Biochemist: The target is CpcD from Cyanobacteriota: MTHTYTPDSYRPYIIVASFPGQLPRAICRLYNQIDADDQVRFLQRQVGQGSFFVVFDPPQVLSEQK

The starting antibody Fv is: VH: EVQLVQSGAEVKKPGASVKVSCKASGYTSNILFLHWVRQAPGQGLEWIGGIFLPFGVPKYRQKFQGRVTMTADTSTSTVYMELSSLRSEDTAVYYCARGGFDDSSPNRLRYLDVWGQGTLVTVSS VL: DVQVTQSPSSLSASVGDRVTITCRSSQSLLNSIGKNDLSWYLHKPGKAPQLLIYEGSNRASGVPDRFSGSGSGTDFTLTISSLQPEDFATYYCMQMLDIPRTFGQGTKVEIK

The two are predicted to dock like this:
């Protein structure tokens, strides 16, 4: 299936959690960068251990022609 | 569509422990925190703690530190709260509640939108 | 700890009355993206608490529009514009800016 952008399906911002001795894990995907950054700050404060960060993973369009 | 179903009422003696379960059903992939809240007779709501489900990391209110343990079993979508060294003032209805992420809108970790039905724990001699 | 304090602790009202409940926080609940980490809940004996208002002013899904939330920072108000028979309950505000999560003492709304 081709990558087609819609607001409801486009969630390129991944929140990743990293804990000592464990592989990093994708926690969720979000549409809005401002929301993603806020959720990372919230998670870092509320969990109190490990690290959380945002990864930008947009749909790949370089191999497809319009 | 997420529902939280808790285990049944318990009657305990002082000094015993109780373990309450909270089973999530429906679309559960975006539950990130599960919180426990209680209400003693004639009292308000009191947050006990919560657990960050992806890694099973609990956080407890200080007054419960050392007496409460929160764990999760991902294979059954069930979270447990165990409270030890029970006293009469621990008599309360215990609720689980979701602070979760919803696919249909930006996640709202900052409020409790889905609640379990409550579990009455009675501690009496 | 962040403390939230409700006023009044109880009130008596009749069906059709306008009811106002306040919640005051010891610290600003405005987060870094300009939203308030305060929510309001309705609680009846024998039932689970029900979310009414999130982020200070947004109604949760399925909540009647007679419920409204207002305020920002440290001072918040829940208003019921025309009280209905099913609205006799205890109401709580809750902050989630910081751990531990804290609820107000509750406001019991009783039939006059």
């Amino acid at each position: 299936m081709t990558h087609t952008y819609t607001p409801d399906s486009y969630r390129p911002y991944i929140i990743v959690a990293s804990f000592p001795g464990q592989l990093p894990r994708a926690i969720c995907r979000l549409y809005n960068q401002i929301d993603a950054d806020d959720q990372v700050r919230f998670l870092q404060r509320q969990v109190g251990q490990g690290s959380f960060f945002v990864v930008f993973d947009p749909p790949q369009v370089l191999s497809e022609q319009k | 569509e997420v529902q939280l179903v808790q285990s049944g009422a318990e009657v305990k003696k002082p000094g015993a422990s109780v373990k309450v379960s909270c089973k999530a059903s429906g679309y559960t992939s975006n539950i990130l925190f599960l919180h426990w809240v209680r209400q003693a007779p004639g009292q308000g709501l009191e947050w006990i703690g919560g657990i960050f489900l992806p890694f099973g990391v609990p956080k407890y209110r200080q007054k419960f530190q050392g007496r409460v343990t929160m764990t999760a079993d991902t294979s059954t979508s069930t979270v447990y709260m165990e409270l030890s060294s029970l006293r009469s003032e621990d008599t309360a209805v215990y609720y689980c509640a979701r602070g979760g992420f919803d696919d249909s809108s930006p996640n709202r970790l900052r409020y409790l939108d889905v609640w379990g039905q409550g579990t009455l724990v009675t501690v009496s001699s | 700890d962040v403390q939230v304090t409700q006023s009044p602790s109880s009130l008596s009202a009749s069906v059709g009355d306008r009811v106002t409940i306040t919640c005051r926080s010891s610290q600003s609940l405005l987060n870094s993206i300009g939203k308030n980490d305060l929510s309001w809940y309705l609680h009846k004996p024998g039932k689970a608490p029900q979310l009414l208002i999130y982020e200070g002013s947004n109604r949760a899904s399925g909540v009647p529009d007679r419920f409204s939330g207002s305020g920002s920072g440290t001072d918040f108000t829940l208003t019921i514009s025309s009280l209905q028979p099913e609205d006799f309950a205890t109401y709580y505000c809750m902050q989630m800016l910081d751990i531990p999560r804290t609820f107000g003492q509750g406001t019991k709304v009783e039939i006059k």

Structural biologist: Every structure and outcome here is computed, not measured in an assay.

Biochemist: Numbering each chain sequentially, what is the verdict on histidine in place of heavy-chain Leu109?

Structural biologist: Neutral, by prediction. In CDR-H3, leucine rests against the target's Phe42 and Leu43. Histidine keeps Phe42 but exchanges Leu43 for a hydrogen bond to target Gln39, perhaps an even trade. The starting design remains our baseline.

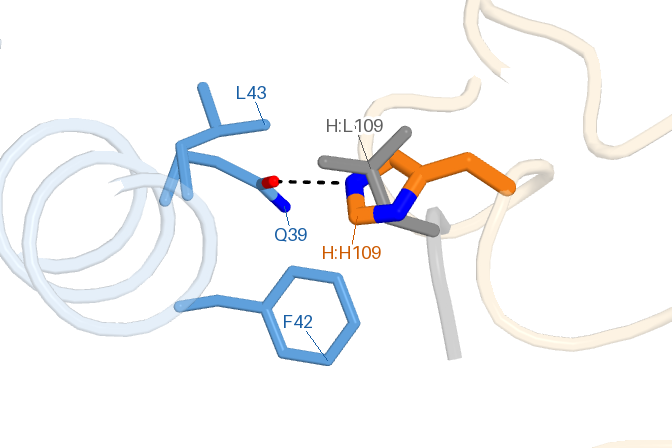
Histidine in place of heavy-chain Leu109, with the old side chain gray, the new orange, and target Gln39, Phe42 and Leu43 blue. Only one of the repeated predictions is pictured each time, with dashes for its possible hydrogen bonds; the discussion ignores those that don't recur across predictions.

Biochemist: Would a mutant with leucine in place of heavy-chain Pro54 and histidine in place of light-chain Ser32 lose grip?

Structural biologist: No, its predicted grip stays about the same. Leucine keeps the backbone hydrogen bond to target Arg25 and adds packing there and on Ile27. Histidine keeps serine's bonds to target Asp38 and Arg41 and leans on both. Heavy-chain Phe33 and Phe101 lose contacts, possibly offsetting this. Neither mutation is kept.

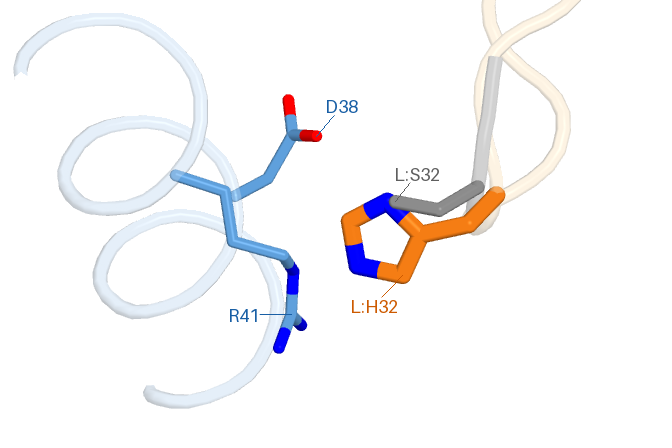
Histidine in place of light-chain Ser32, beside target Asp38 and Arg41.

Biochemist: Do histidine in place of heavy-chain Arg110 and serine in place of light-chain Ile99 make a better or worse binder?

Structural biologist: A better one, as modelled, and both enter the baseline. Histidine trades arginine's salt bridge with target Asp38 for a hydrogen bond to Gln39, staying against Phe42. Serine largely gives up isoleucine's contact with target Gln46, while neighbouring light-chain Asp98 gains a salt bridge to target Arg45. Either mutation could be responsible.

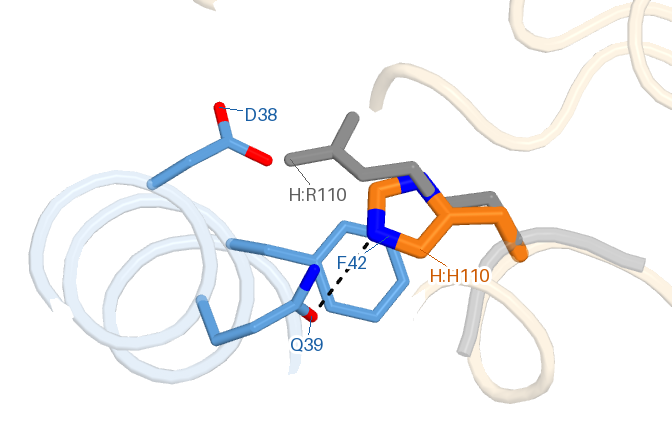
Histidine in place of heavy-chain Arg110, near target Asp38, Gln39 and Phe42.

Biochemist: Assume glycine in place of heavy-chain Pro58 and arginine in place of light-chain Ser32. Is binding predicted to drop?

Structural biologist: No, it is predicted to stay level, so the baseline stands. Proline and glycine both merely graze target Gln49. Arginine loses serine's hydrogen bonds and lies against target Arg41, bringing like charges together. The contacts don't explain why that is tolerated.

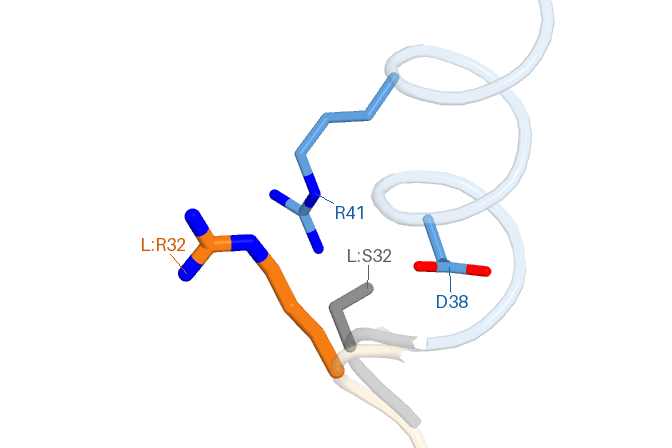
Arginine in place of light-chain Ser32, with target Asp38 and Arg41.

Biochemist: Would a mutant with tyrosine in place of heavy-chain Asp102 bind less well than the baseline?

Structural biologist: No, it is expected to bind about as well, and is set aside. Aspartate has no stable contact. Tyrosine reaches target Cys28, but heavy-chain Phe101 lets go of it, so one ring may simply replace another.

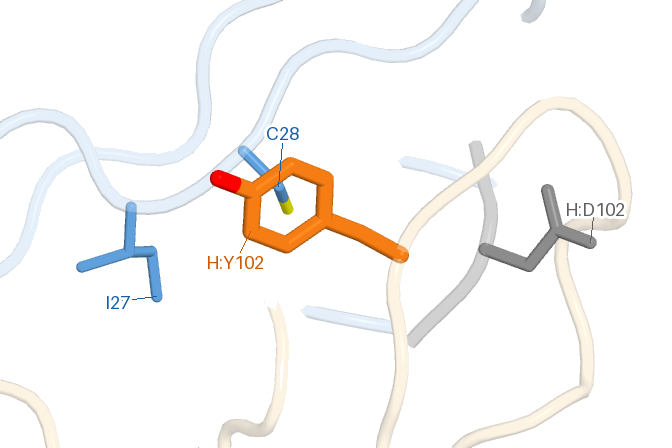
Tyrosine in place of heavy-chain Asp102, near target Ile27 and Cys28.

Biochemist: Your verdict on leucine in place of heavy-chain Arg108, with tyrosine in place of light-chain Leu97?

Structural biologist: Beneficial, in the prediction, and both are carried forward. Heavy-chain position 108 has no lasting contact either way. In CDR-L3, tyrosine keeps the backbone hydrogen bond to target Arg45 and adds packing against it. Aromatic rings suit arginine's flat charged group, though the two mutations' effects aren't separated.

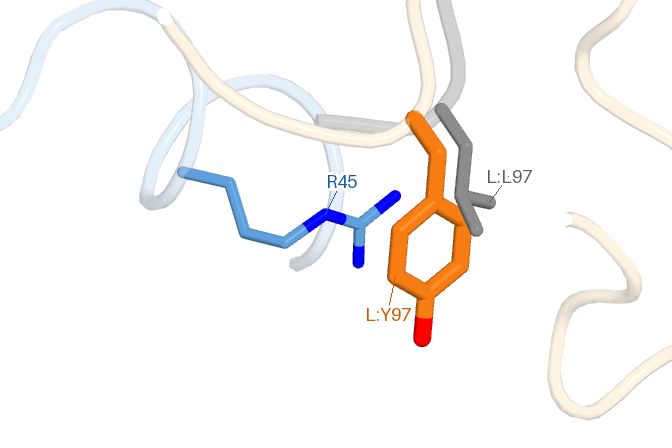
Tyrosine in place of light-chain Leu97, beside target Arg45.

Biochemist: With tryptophan in place of heavy-chain His110 and glutamine in place of light-chain Tyr97, would the grip loosen?

Structural biologist: Yes, the modelled grip loosens, and neither is kept. Tryptophan touches target Asp38 and Phe42 but lacks histidine's bond to Gln39. Glutamine retains the backbone bond to target Arg45 without the ring's packing. Light-chain Met96 and Arg101 also lose hydrogen bonds to target Gln46.

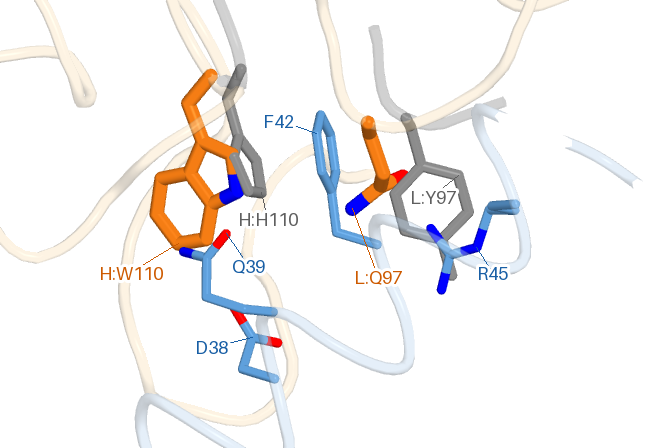
Tryptophan in place of heavy-chain His110 and glutamine in place of light-chain Tyr97, with target Asp38, Gln39, Phe42 and Arg45.

Biochemist: Is the binder better or worse with methionine in place of heavy-chain Phe52 and tyrosine in place of heavy-chain Val57?

Structural biologist: Far worse, by prediction, so both are dropped. In the baseline, this CDR-H2 phenylalanine nestles among the target's Phe19, Ile27, Val47 and its own Phe52, while valine meets target Phe19 and Gln49. The mutant cannot be placed reliably, so disruption of that hydrophobic fit is only an inference.

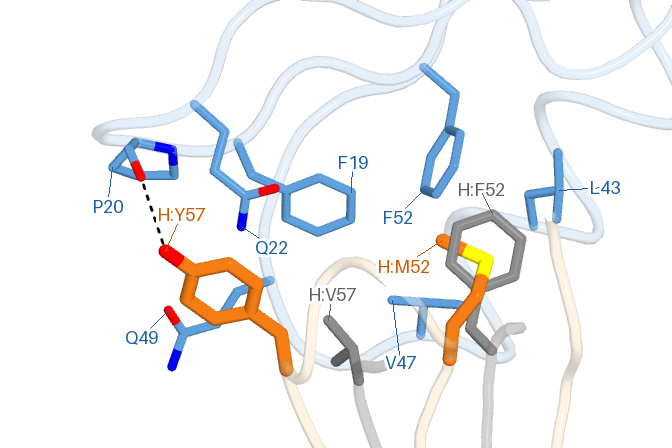
Methionine in place of heavy-chain Phe52 and tyrosine in place of heavy-chain Val57, near target Phe19, Val47, Gln49 and Phe52.

Biochemist: Assume tryptophan in place of heavy-chain His110 alone. Does predicted binding fall?

Structural biologist: Yes, it is predicted to fall, so histidine stays. Tryptophan lies against target Phe42 and Leu43, again without the Gln39 bond. It carries a cost by itself, perhaps because its bulky double ring fits this helix face poorly.

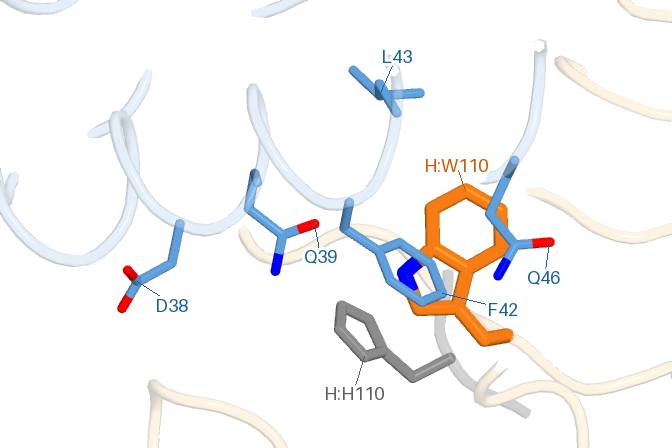
Tryptophan in place of heavy-chain His110, with target Gln39, Phe42 and Leu43.

Biochemist: Would glycine in place of heavy-chain Pro106 weaken binding relative to the baseline?

Structural biologist: No, computed binding improves, and glycine is adopted. Proline's packing against target Leu30 gives way to glancing contacts, but heavy-chain Leu108 now meets target Phe42 and makes a backbone hydrogen bond to Gln39. A more flexible CDR-H3 plausibly settles closer to the helix.

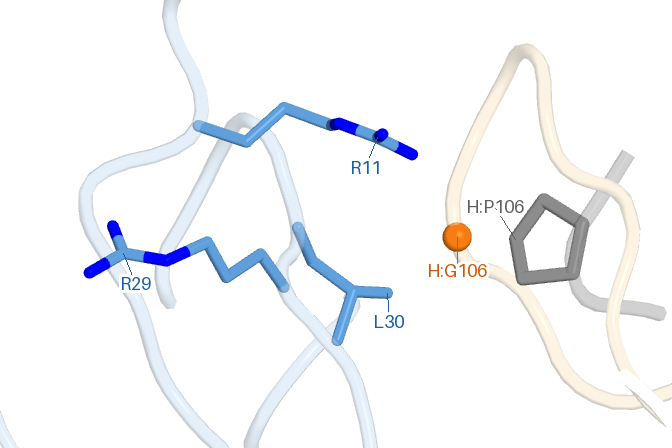
Glycine in place of heavy-chain Pro106, with the old binder laid onto the new pose, near target Arg11, Arg29 and Leu30.

Biochemist: What is the verdict on arginine back in place of heavy-chain His110?

Structural biologist: Neutral, as computed, and histidine remains. Arginine keeps target Phe42 and swaps the Gln39 bond for the Asp38 salt bridge, but approaches the target's positive Arg45. Attraction and repulsion may roughly cancel.

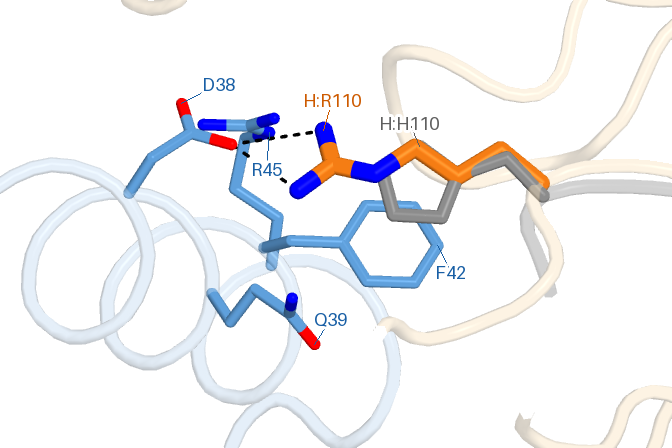
Arginine in place of heavy-chain His110, among target Asp38, Gln39, Phe42 and Arg45.

Biochemist: On this baseline, would tyrosine in place of heavy-chain Asp102 cost any grip?

Structural biologist: No, the predicted grip tightens, and tyrosine is kept. Aspartate only brushes target Arg11, whereas tyrosine covers Ile27 and Cys28 on a target strand and hydrogen-bonds to Gln39. Heavy-chain Asp103 and Leu108 lose backbone bonds to the target. Given the earlier neutral result, the intervening mutations may help position the ring.

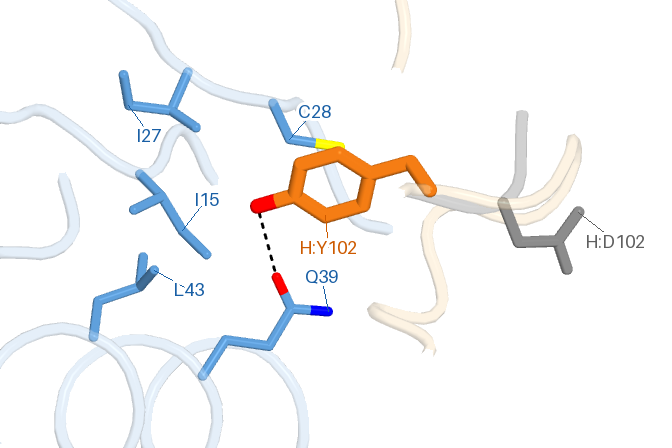
Tyrosine in place of heavy-chain Asp102, with target Ile27, Cys28 and Gln39.

Biochemist: Does arginine in place of light-chain Ser99 give a better or worse binder?

Structural biologist: Neither; it is predicted to be comparable, and serine stays. Serine now rests against target Gln46, while arginine bonds to the backbone of Arg45 and Gln46. Light-chain Ser32 loses its bonds to target Asp38, which may offset the gains.

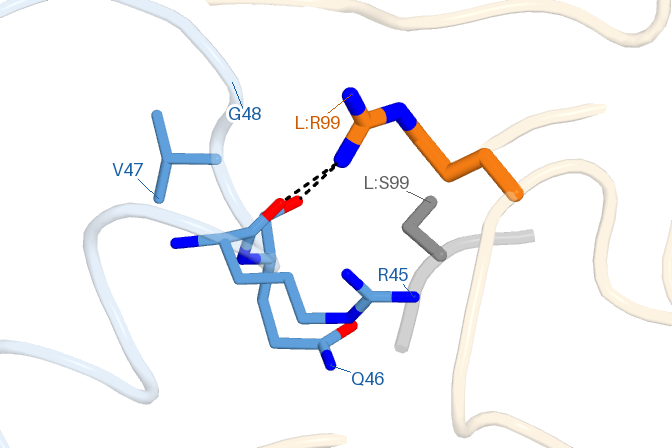
Arginine in place of light-chain Ser99, alongside target Arg45 through Gly48.

Biochemist: Suppose we have glutamine in place of heavy-chain His110. Is binding expected to drop?

Structural biologist: Yes, it is expected to drop sharply, so the baseline holds. Both side chains touch target Phe42, so the local contacts don't explain it. Farther away, light-chain Ser32 loses its backbone bond to target Asp38, light-chain Ile33 leaves target Ile34, and heavy-chain Phe33 leaves target Gln46, suggesting a wider shift.

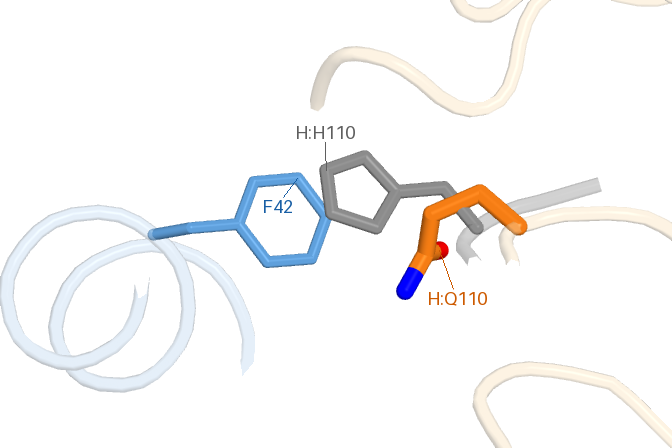
Glutamine in place of heavy-chain His110, beside target Phe42.

Biochemist: Would a mutant with phenylalanine in place of both heavy-chain Leu108 and light-chain Tyr97 bind less well?

Structural biologist: Yes, far less well in the prediction, and neither is retained. Leucine fits against target Gln39, Phe42 and Leu43; the larger ring misses Leu43. The light-chain phenylalanine keeps target Arg45 but loses the backbone bond to Gln46. Heavy-chain Tyr102 also loses its bond to target Gln39. Neither mutation can be blamed alone.

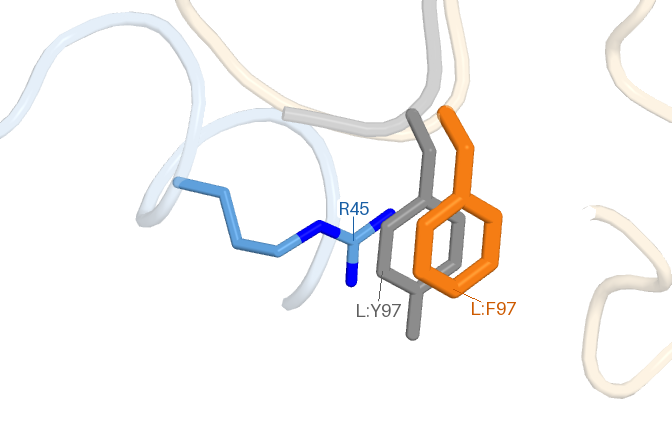
Phenylalanine in place of light-chain Tyr97, beside target Arg45.

Biochemist: And the verdict on tyrosine in place of heavy-chain Phe33?

Structural biologist: Strongly detrimental, as modelled, so phenylalanine stays. This CDR-H1 ring sits against target Leu43, Gln46 and Val47. An added hydroxyl may be hard to bury in that largely nonpolar spot, but the mutant's placement is too uncertain to tell.

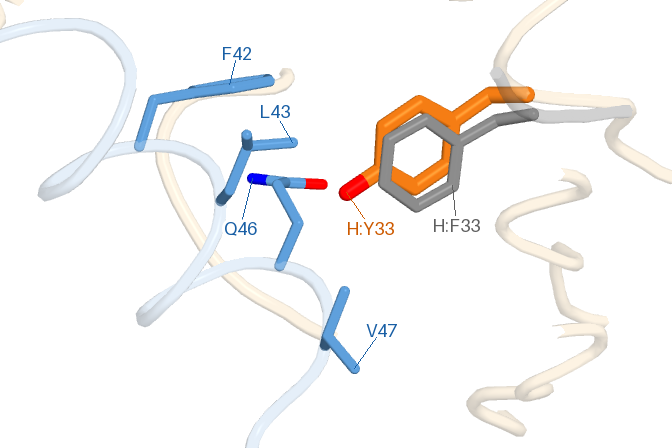
Tyrosine in place of heavy-chain Phe33, laid onto the earlier design's pose, with target Phe42, Leu43, Gln46 and Val47.

Biochemist: Would arginine in place of heavy-chain Lys59 loosen the grip?

Structural biologist: No, the computed grip is about the same, and lysine remains. Lysine skims target Arg45 through Gly48, while arginine hydrogen-bonds to the backbone of Arg45 and Gln46. Those bonds may do little more than replace bonds to water.

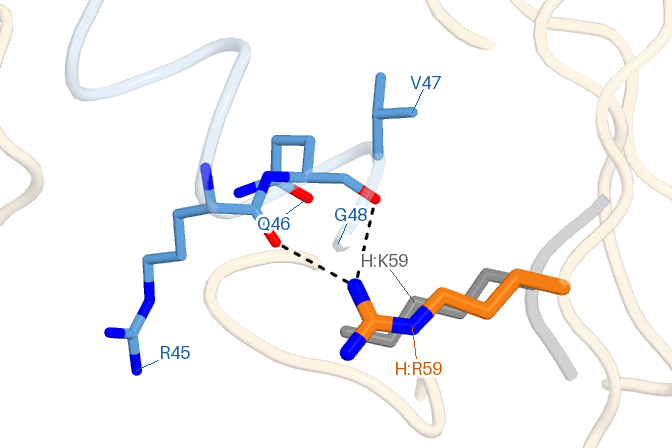
Arginine in place of heavy-chain Lys59, near target Arg45 through Gly48.

Biochemist: Which design ranks best overall?

Structural biologist: This one, predicted to bind far better than the start, with a confidently modelled interface: VH: EVQLVQSGAEVKKPGASVKVSCKASGYTSNILFLHWVRQAPGQGLEWIGGIFLPFGVPKYRQKFQGRVTMTADTSTSTVYMELSSLRSEDTAVYYCARGGFYDSSGNLLHYLDVWGQGTLVTVSS VL: DVQVTQSPSSLSASVGDRVTITCRSSQSLLNSIGKNDLSWYLHKPGKAPQLLIYEGSNRASGVPDRFSGSGSGTDFTLTISSLQPEDFATYYCMQMYDSPRTFGQGTKVEIK

Its mutations give heavy-chain Tyr102, Gly106, Leu108 and His110, and light-chain Tyr97 and Ser99.

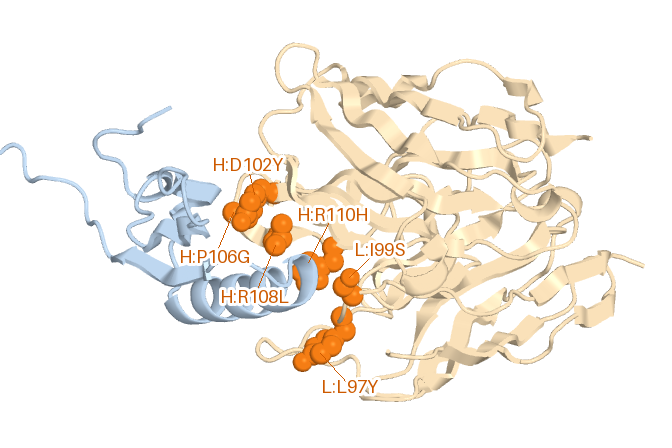
The final complex, with the target pale blue, the binder pale orange, and side chains differing from the start as orange spheres.

Biochemist: So what does this target want from a binder?

Structural biologist: The predictions favor closely fitted nonpolar side chains: heavy-chain Phe33 and Phe52 around target Val47, heavy-chain Phe55 and Val57 on target Phe19, and heavy-chain Leu108 against target Phe42 and Leu43. In CDR-H3 they favor flexible Gly106 with Tyr102, which spans the target's strand and helix, and histidine or arginine at 110. In the light chain, Ser32 supplies hydrogen bonds to target Asp38 and Arg41, and Tyr97 offers a ring to target Arg45.

They disfavor tryptophan or glutamine at heavy-chain 110 and tyrosine at heavy-chain 33. They also disfavor two pairs: heavy-chain Met52 with Tyr57, and heavy-chain Phe108 with light-chain Phe97. Extra arginine hydrogen bonds to the target's backbone bring no predicted gain.